# Side-chain edits in a minibinder against a GNAT family acetyltransferase

The surface this binder covers centres on a glycine-rich loop and the first turns of the helix that follows it. A second helix lies on one side and the end of a strand on the other. The target is an acetyltransferase of the GNAT family from Actinomycetes, and the binder is a helical protein of 88 residues.

Target sequence: MLTLTRTDGYELCTDPDRIDVDRVHRWLSTEAYWARDRPYEVTARAIANSMVFGVYRPGDGIQVAFARVVTDRATVAWLSDVFVDPAERGRGLGGWLAATARDAVTELGVYRMLLATDDAHGVYAQVGFTSLAKPQNLMELMRPQPWVTPVTDKEPNRLRPLR

Starting binder sequence: SGLTEAQIEDIEILKYMIIDYMMDNPDLSPEVRERLNALLARLNEILEKAKDPEYANDPEWAAKAWADYEEIEAEFEQIQREVEEARR

In silico complex, binder last:
């Protein structure tokens, strides 16, 4: 359990009971391109099974940022769903979340941390991420999202990628 | 003595502000990205040297590092102004 307070009063906390699941769901399902239309139940289950990081505004304590890490806490970690409330951008909260998640994972002794990004490779390089040394060694099994209705013979399947 | 804990936190915050700005503006030109990355490289050098015993207790290095931080902050503000002007 980790709690950090910046000198401007923003607080970062890893207590899952402090996560505003409704707020995180609204952010991810409506404003995050990689999680568009993600159902509430999927978000809630992901949060329940991940290390979670929230940032809270000074004064009223409202959650203004989120990140999660999928991990066995021993061998591998995957940084996912980094999001900052648009009204709170410009304060370095996203970078703070990513760096804190990296440090928390490193403290556990986990030696490999992954993420996927369309357009932020240089930015995550500043947190210490690099391109894969052997990208050909990663494979995926991609399924249609479970909440997508099956397509009929007359309408080609237009699957939305799961990130 | 060297940089204070408050000064180091200010430098880290500026680093994260630049990182977040780049994340929030994926359409920045290659030239602007190069300038922002150069600022990040300078901040990272300061933060790394602040941990190095050779520099951590050197008040002359600390004064120069803080002046460099202030120049970086000003340049970041200038870059943001230039980007906003170009978007009109």
């Amino acid at each position: 359990m980790l709690t950090l307070t910046r000198t401007d009063g923003y607080e970062l906390c890893t207590d899952p009971d402090r996560i505003d699941v409704d707020r995180v769901h609204r952010w991810l399902s409506t404003e995050a391109y990689w999680a568009r239309d993600r159902p509430y139940e999927v978000t809630a289950r992901a949060i329940a099974n991940s290390m979670v990081f929230g940032v809270y505004r000074p004064g009223d304590g409202i959650q203004v940022a989120f990140a999660r890490v999928v991990t066995d806490r021993a061998t591998v970690a995957w940084l996912s769903d980094v999001f900052v409330d648009p009204a709170e951008r410009g304060r370095g909260l996203g970078g703070w979340l990513a760096a804190t998640a990296r440090d928390a994972v490193t403290e556990l002794g986990v030696y490999r941390m992954l993420l996927a990004t369309d357009d932020a490779h240089g930015v995550y390089a500043q947190v210490g991420f690099t391109s894969l040394a052997k990208p050909q060694n990663l494979m995926e099994l991609m399924r249609p999202q479970p909440w997508v209705t099956p397509v009929t013979d007359k309408e080609p399947n237009r699957l939305r990628p799961l990130r | 003595s060297g940089l204070t804990e408050a000064q180091i936190e200010d430098i880290e915050i500026l680093k994260y502000m630049i990182i977040d700005y780049m994340m929030d503006n994926p359409d920045l030109s290659p030239e602007v990205r190069e300038r922002l990355n150069a600022l990040l490289a300078r901040l990272n050098e300061i933060l790394e040297k602040a941990k190095d015993p050779e520099y951590a207790n050197d008040p002359e290095w600390a004064a120069k590092a803080w002046a460099d931080y202030e120049e970086i902050e000003a340049e970041f503000e200038q870059i943001q102004r230039e980007v906003e002007e170009a978007r009109r």

The binder's first helix runs from target Arg6 and Thr7, across Arg91 to Ala99, to Val123, Tyr124 and Gln126. Its second helix also reaches Gln126. All structures and binding effects described here are model predictions, and experiments might show otherwise. Every edit is made in the binder, and each variant is built on, and compared with, the running best.

## Aspartate 20 to histidine

Asp20, in the first helix, hydrogen-bonds to the backbone of target Gly92, Leu93, Gly94 and Gly95. With histidine, predicted binding is greatly reduced, and no reliable pose emerges. A carboxylate suits the exposed backbone NH groups at the start of a helix, and an imidazole probably cannot stand in for it.

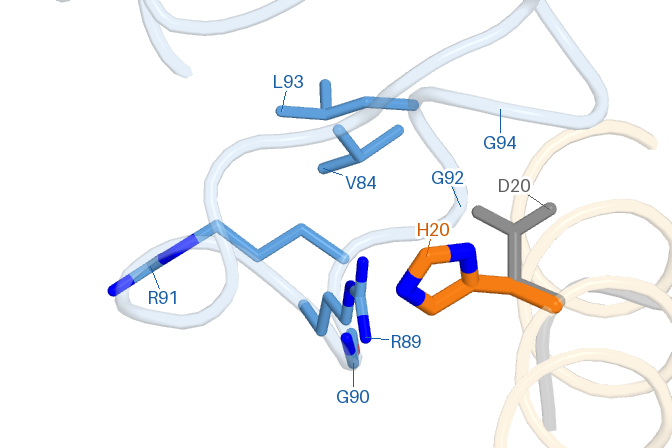
Aspartate 20 to histidine, overlaid on the earlier pose near target Arg89 to Gly94, with the old side chain gray, the new one orange and target residues blue. These views use one predicted model apiece and draw its polar contacts as dashes; the text follows the consensus of the predictions, so the two can differ.

## Tyrosine 16 to glycine, proline 26 to leucine, asparagine 37 to isoleucine and leucine 40 to phenylalanine

Tyr16 lies against target Gly92, Gly95, Trp96 and Ala99, while Pro26, in a loop, grazes target Asp119. From the second helix, Asn37 brushes target Gln126 and Leu40 rests on it. Together the edits are predicted to impair binding severely, leaving the placement uncertain. Losing the tyrosine ring is a plausible cause, but no edit is isolated.

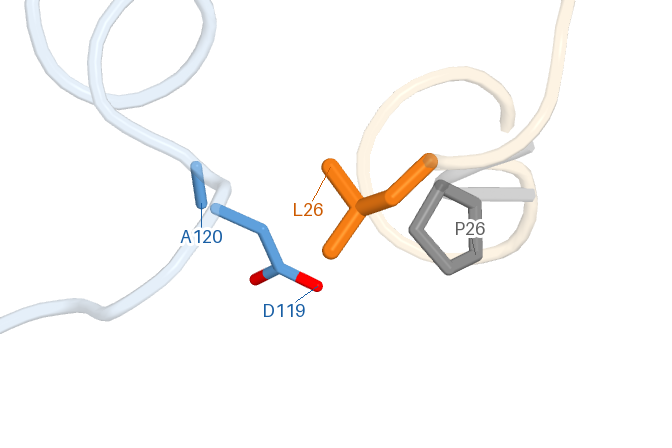
Proline 26 to leucine, overlaid on the earlier pose beside target Asp119 and Ala120.

## Aspartate 20 to isoleucine

The edit replaces the carboxylate that engages the backbone of target Gly92 to Gly95. Predicted binding falls sharply, and the binder finds no convincing position. Isoleucine's side chain cannot hydrogen-bond, so it would leave those backbone groups without a partner.

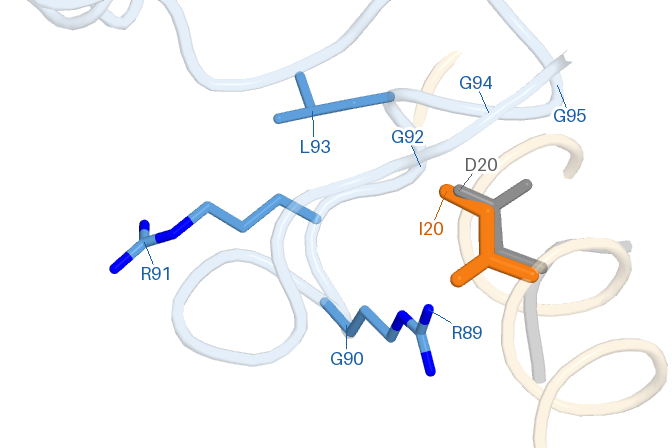
Isoleucine in place of aspartate 20, overlaid on the earlier pose at target Arg89 to Gly95.

## Tyrosine 16 to alanine

Here the ring covering target Gly92, Gly95, Trp96 and Ala99 is trimmed to a methyl group. This alone is predicted to impair binding greatly, with no dependable pose. Glycine and alanine leave the target surface shallow here, so the binder probably has to supply the bulk.

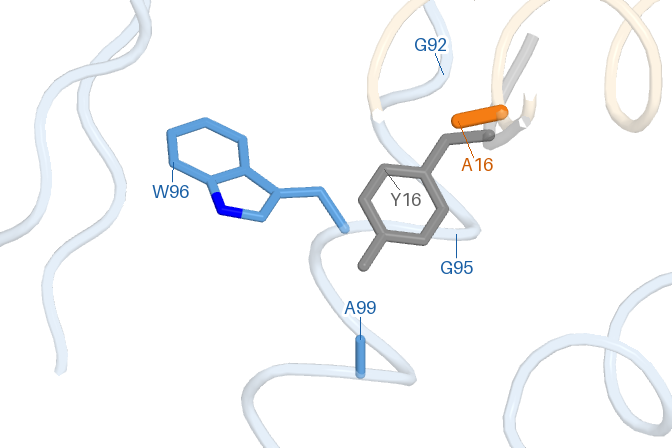
Tyrosine 16 to alanine, with target Gly92, Gly95, Trp96 and Ala99.

## Asparagine 37 to tyrosine

Asn37 makes only glancing contact with target Gln126. With tyrosine, predicted binding is greatly improved, and this variant becomes the running best. Tyr37 lies on target Gly122, where the absence of a side chain likely lets a flat ring approach closely. Elsewhere, binder Met17 gains contact with target Gly92, and Asp20 loses its hydrogen bond to that glycine.

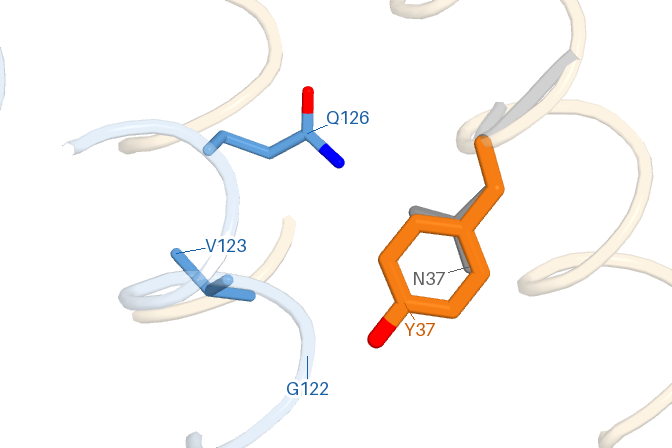
Asparagine 37 to tyrosine, near target Gly122, Val123 and Gln126.

## Isoleucine 19 to phenylalanine and asparagine 44 to lysine

Ile19, in the first helix, touches target Val123 and Gln126, and Asn44, in the second, hydrogen-bonds to Gln126. The pair is predicted to improve binding and is carried forward. Phe19 reaches target Gly95, Val123, Tyr124 and Val127, whereas Lys44 only skims Gln126. Binder Met23 and Pro26 now rest on target Ala120 and Asp119 respectively, and Met17 leaves Gly92. Fuller packing between the target's helices may explain the gain, though the edits are not tested separately.

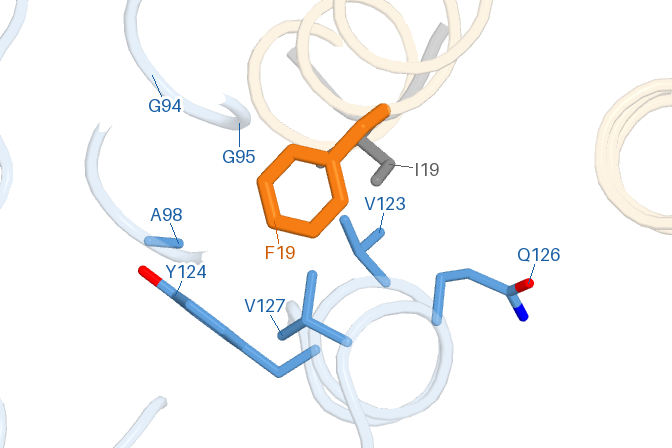
Isoleucine 19 to phenylalanine, among target Gly95, Val123, Tyr124 and Val127.

## Methionine 17 to glutamine

Met17, in the first helix, leans on target Arg91. Predicted binding is essentially unchanged, so methionine stays. Gln17 keeps that contact and hydrogen-bonds to the backbone of target Gly90, a bond that perhaps only repays the cost of displacing water.

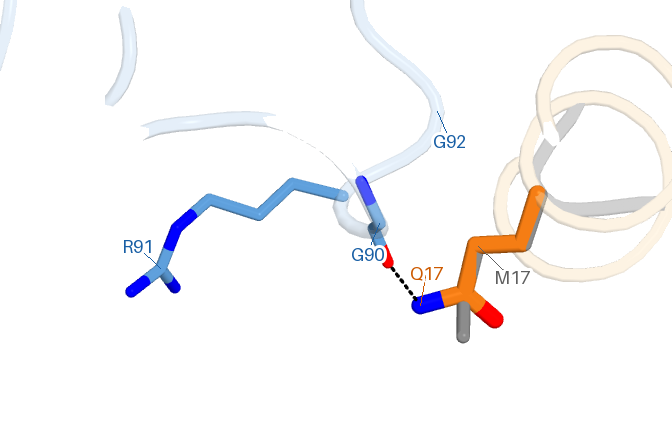
Methionine 17 to glutamine, beside target Gly90, Arg91 and Gly92.

## Aspartate 20 to glutamine

In the running best, Asp20 hydrogen-bonds to the backbone of target Leu93, Gly94 and Gly95. Glutamine is predicted to impair binding heavily, and no trustworthy pose results. Polarity alone seems insufficient, as the longer, neutral amide lacks aspartate's charge and geometry.

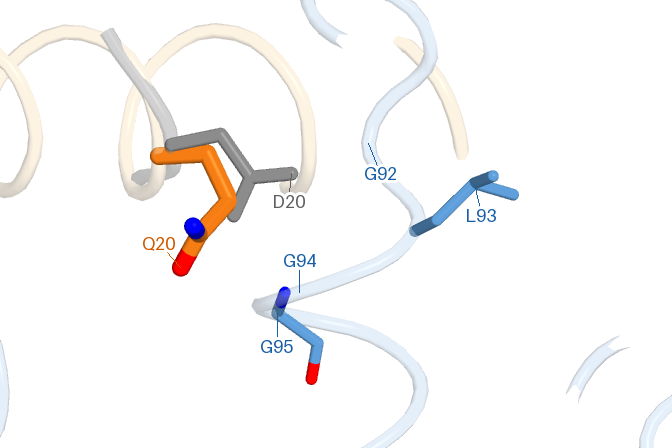
Aspartate 20 to glutamine, overlaid on the earlier pose at target Gly92 to Gly95.

## Glutamate 9 to aspartate, isoleucine 13 to tryptophan, aspartate 20 to arginine and methionine 22 to isoleucine

Along the first helix, Glu9 hydrogen-bonds to target Thr7, and both Glu9 and Ile13 touch target Arg6. Asp20 holds the glycine-rich backbone, and Met22 meets target Val123. Predicted binding is much reduced, with the pose unresolved. Reversing the charge at position 20 could suffice, which leaves the other edits hard to judge.

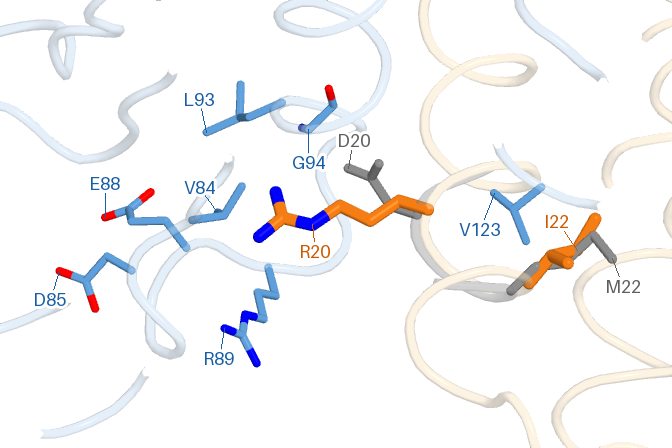
Aspartate 20 to arginine and methionine 22 to isoleucine, overlaid on the earlier pose near target Arg89, Leu93, Gly94 and Val123.

## Proline 26 to tyrosine

Pro26 now sits against target Asp119. Tyrosine is predicted to impair binding substantially. It still touches Asp119, so the contacts do not explain the loss; proline's rigidity may help shape the binder's loop.

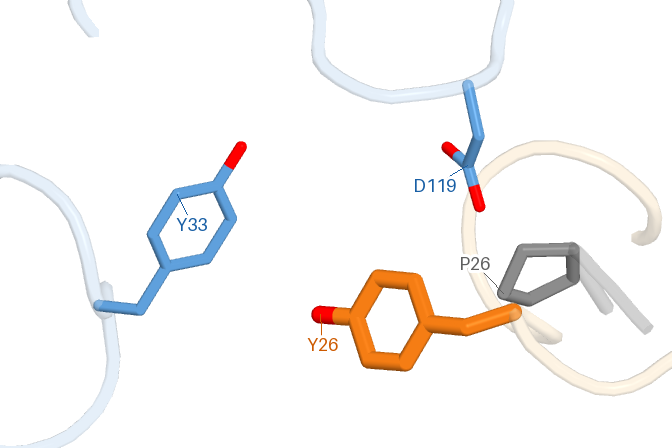
Proline 26 to tyrosine, with target Tyr33 and Asp119.

## Tyrosine 16 to tryptophan

Tyr16 spans target Gly92, Gly95, Trp96 and Ala99. With tryptophan, predicted binding is about the same, and tyrosine is retained. The indole keeps these contacts and adds target Val127, suggesting that either ring covers the patch adequately.

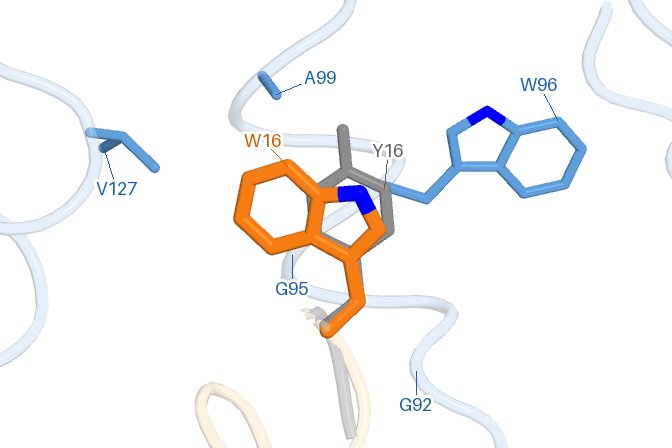
Tyrosine 16 to tryptophan, against target Gly92, Gly95, Trp96, Ala99 and Val127.

## Leucine 40 to phenylalanine

Leu40 rests on target Gln126. The edit leaves predicted binding effectively unchanged and is not kept. Phe40 meets the same residue, so its ring apparently finds little more to cover.

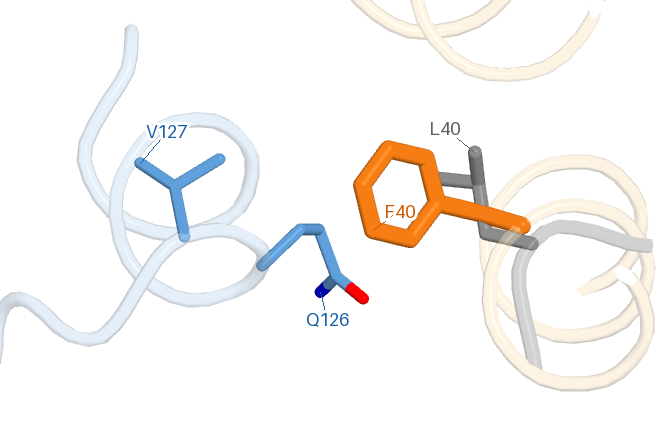
Leucine 40 to phenylalanine, beside target Gln126 and Val127.

## Isoleucine 13 to threonine, tyrosine 16 to glutamate, phenylalanine 19 to tyrosine and leucine 40 to tyrosine

Ile13 touches target Arg6 and Leu40 touches target Gln126, while Tyr16 and Phe19 cover the surface from target Gly95 and Trp96 to Val127. Predicted binding drops steeply, and the binder cannot be placed with confidence. Every edit adds polarity. A charge in place of Tyr16 is a likely culprit, although the effects cannot be separated.

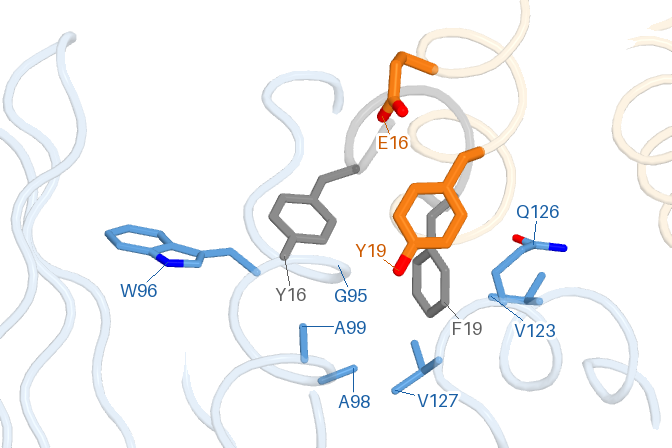
Phenylalanine 19 to tyrosine and tyrosine 16 to glutamate, near target Gly95, Trp96, Val123 and Val127.

## Glutamate 9 to valine, isoleucine 13 to leucine, phenylalanine 19 to methionine and aspartate 20 to glycine

Glu9 and Ile13 engage the target around Arg6, Phe19 fits between its helices, and Asp20 bonds to its backbone. The combination is predicted to impair binding greatly and yields no credible pose. Removing Asp20 may be enough, though the hydrogen-bonding group of Glu9 and the ring of Phe19 also disappear.

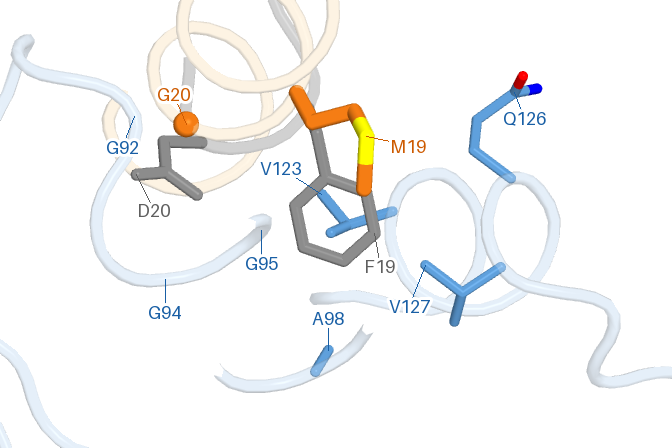
Phenylalanine 19 to methionine and aspartate 20 to glycine, near target Gly92, Gly94, Gly95 and Val123.

## Lysine 15 to phenylalanine, leucine 40 to methionine, glutamate 48 to alanine and lysine 64 to glutamate

Leu40 touches target Gln126. Lys15, Glu48 and Lys64, in the first, second and third helices respectively, make no lasting target contact. Predicted binding is improved, and all four edits enter the running best. Phe15 covers target Gln126 and Val127, Met40 stays on Gln126, and Ala48 and Glu64 remain clear of the target. Binder Lys44 now hydrogen-bonds to Gln126, while Pro26 loses its packing on target Asp119. The new aromatic contact is a plausible contributor, but the credit belongs to the set.

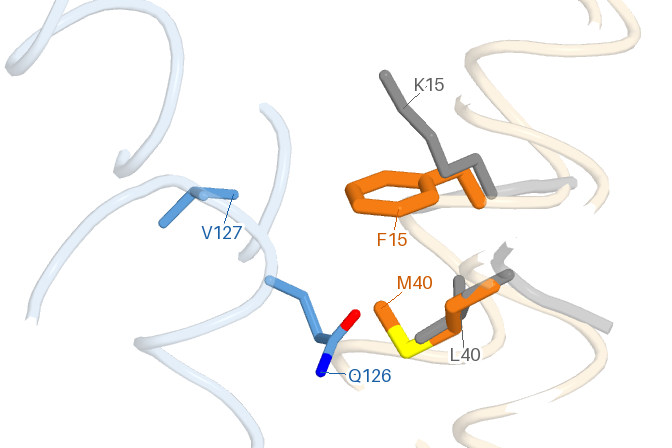
Lysine 15 to phenylalanine and leucine 40 to methionine, with target Gln126 and Val127.

## Aspartate 24 to tyrosine

Asp24, late in the first helix, contacts target Arg163. Predicted binding holds about level with tyrosine, so aspartate remains. Tyr24 meets target Val84 and Arg89 instead, and binder Phe15 loses Val127. The gains and losses may cancel.

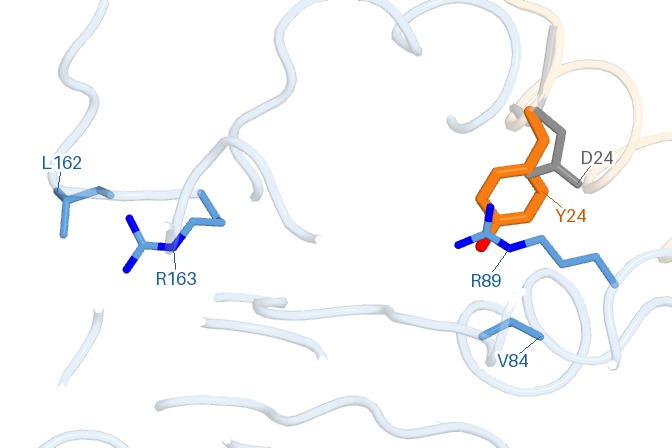
Aspartate 24 to tyrosine, among target Val84, Arg89, Leu162 and Arg163.

## Tyrosine 16 to leucine and aspartate 24 to asparagine

Tyr16 covers target Gly92, Gly95, Trp96 and Ala99, and Asp24 lies against target Arg163. Predicted binding is reduced, and the variant is set aside. Leu16 keeps its neighbours except Ala99, while Asn24 leaves Arg163 and scarcely reaches target Arg89. A restored hydrogen bond from Asp20 to target Gly92 and renewed Pro26 packing on target Asp119 do not compensate. Thinner coverage at position 16 fits the alanine result, but the edit at 24 may contribute.

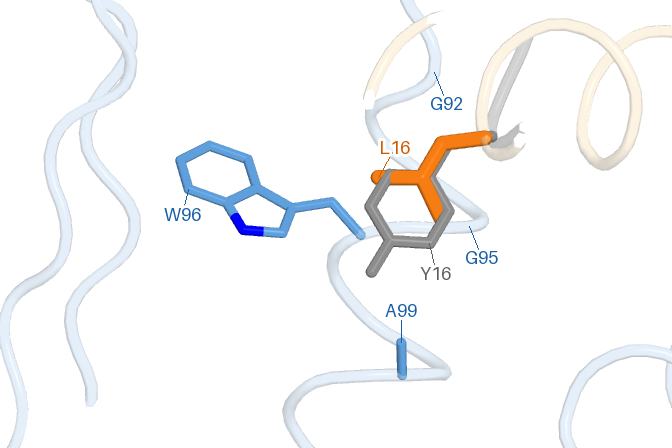
Tyrosine 16 to leucine, with target Gly92, Gly95, Trp96 and Ala99.

## The resulting design and the target's preferences

The overall best carries Phe15, Phe19, Tyr37, Met40, Lys44, Ala48 and Glu64. Its predicted binding is greatly improved over the start, and its interface is modelled with confidence.

Final binder sequence: SGLTEAQIEDIEILFYMIFDYMMDNPDLSPEVRERLYALMARLKEILAKAKDPEYANDPEWAAEAWADYEEIEAEFEQIQREVEEARR

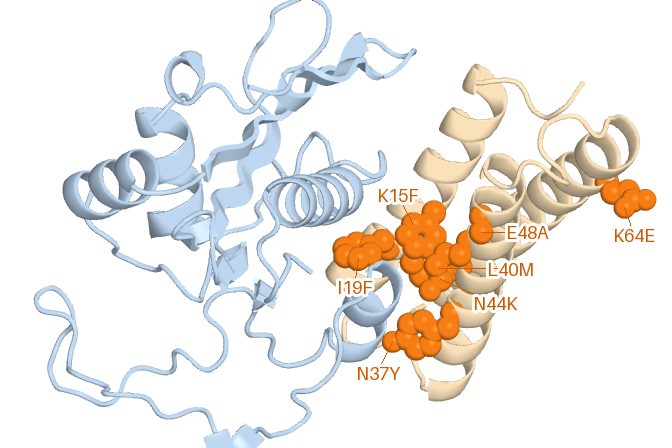
The final complex, with the target pale blue, the binder pale orange and side chains that differ from the start as orange spheres.

The predictions favor aspartate at binder position 20, facing the backbone of target Leu93 to Gly95, and a large aromatic at 16, either tyrosine or tryptophan, over target Gly95 and Trp96. They also favor rings along the target helix from Gly122 to Val127. The evidence is clearest for Tyr37, since Phe19 and Phe15 arrive with other edits. Binder Glu9 and Lys44 supply hydrogen bonds to target Thr7 and Gln126, though neither is tested alone, and positions 17, 24 and 40 tolerate some variation. On these predictions, a design should avoid replacing Asp20, putting a small or charged residue at 16, or exchanging Pro26 for tyrosine.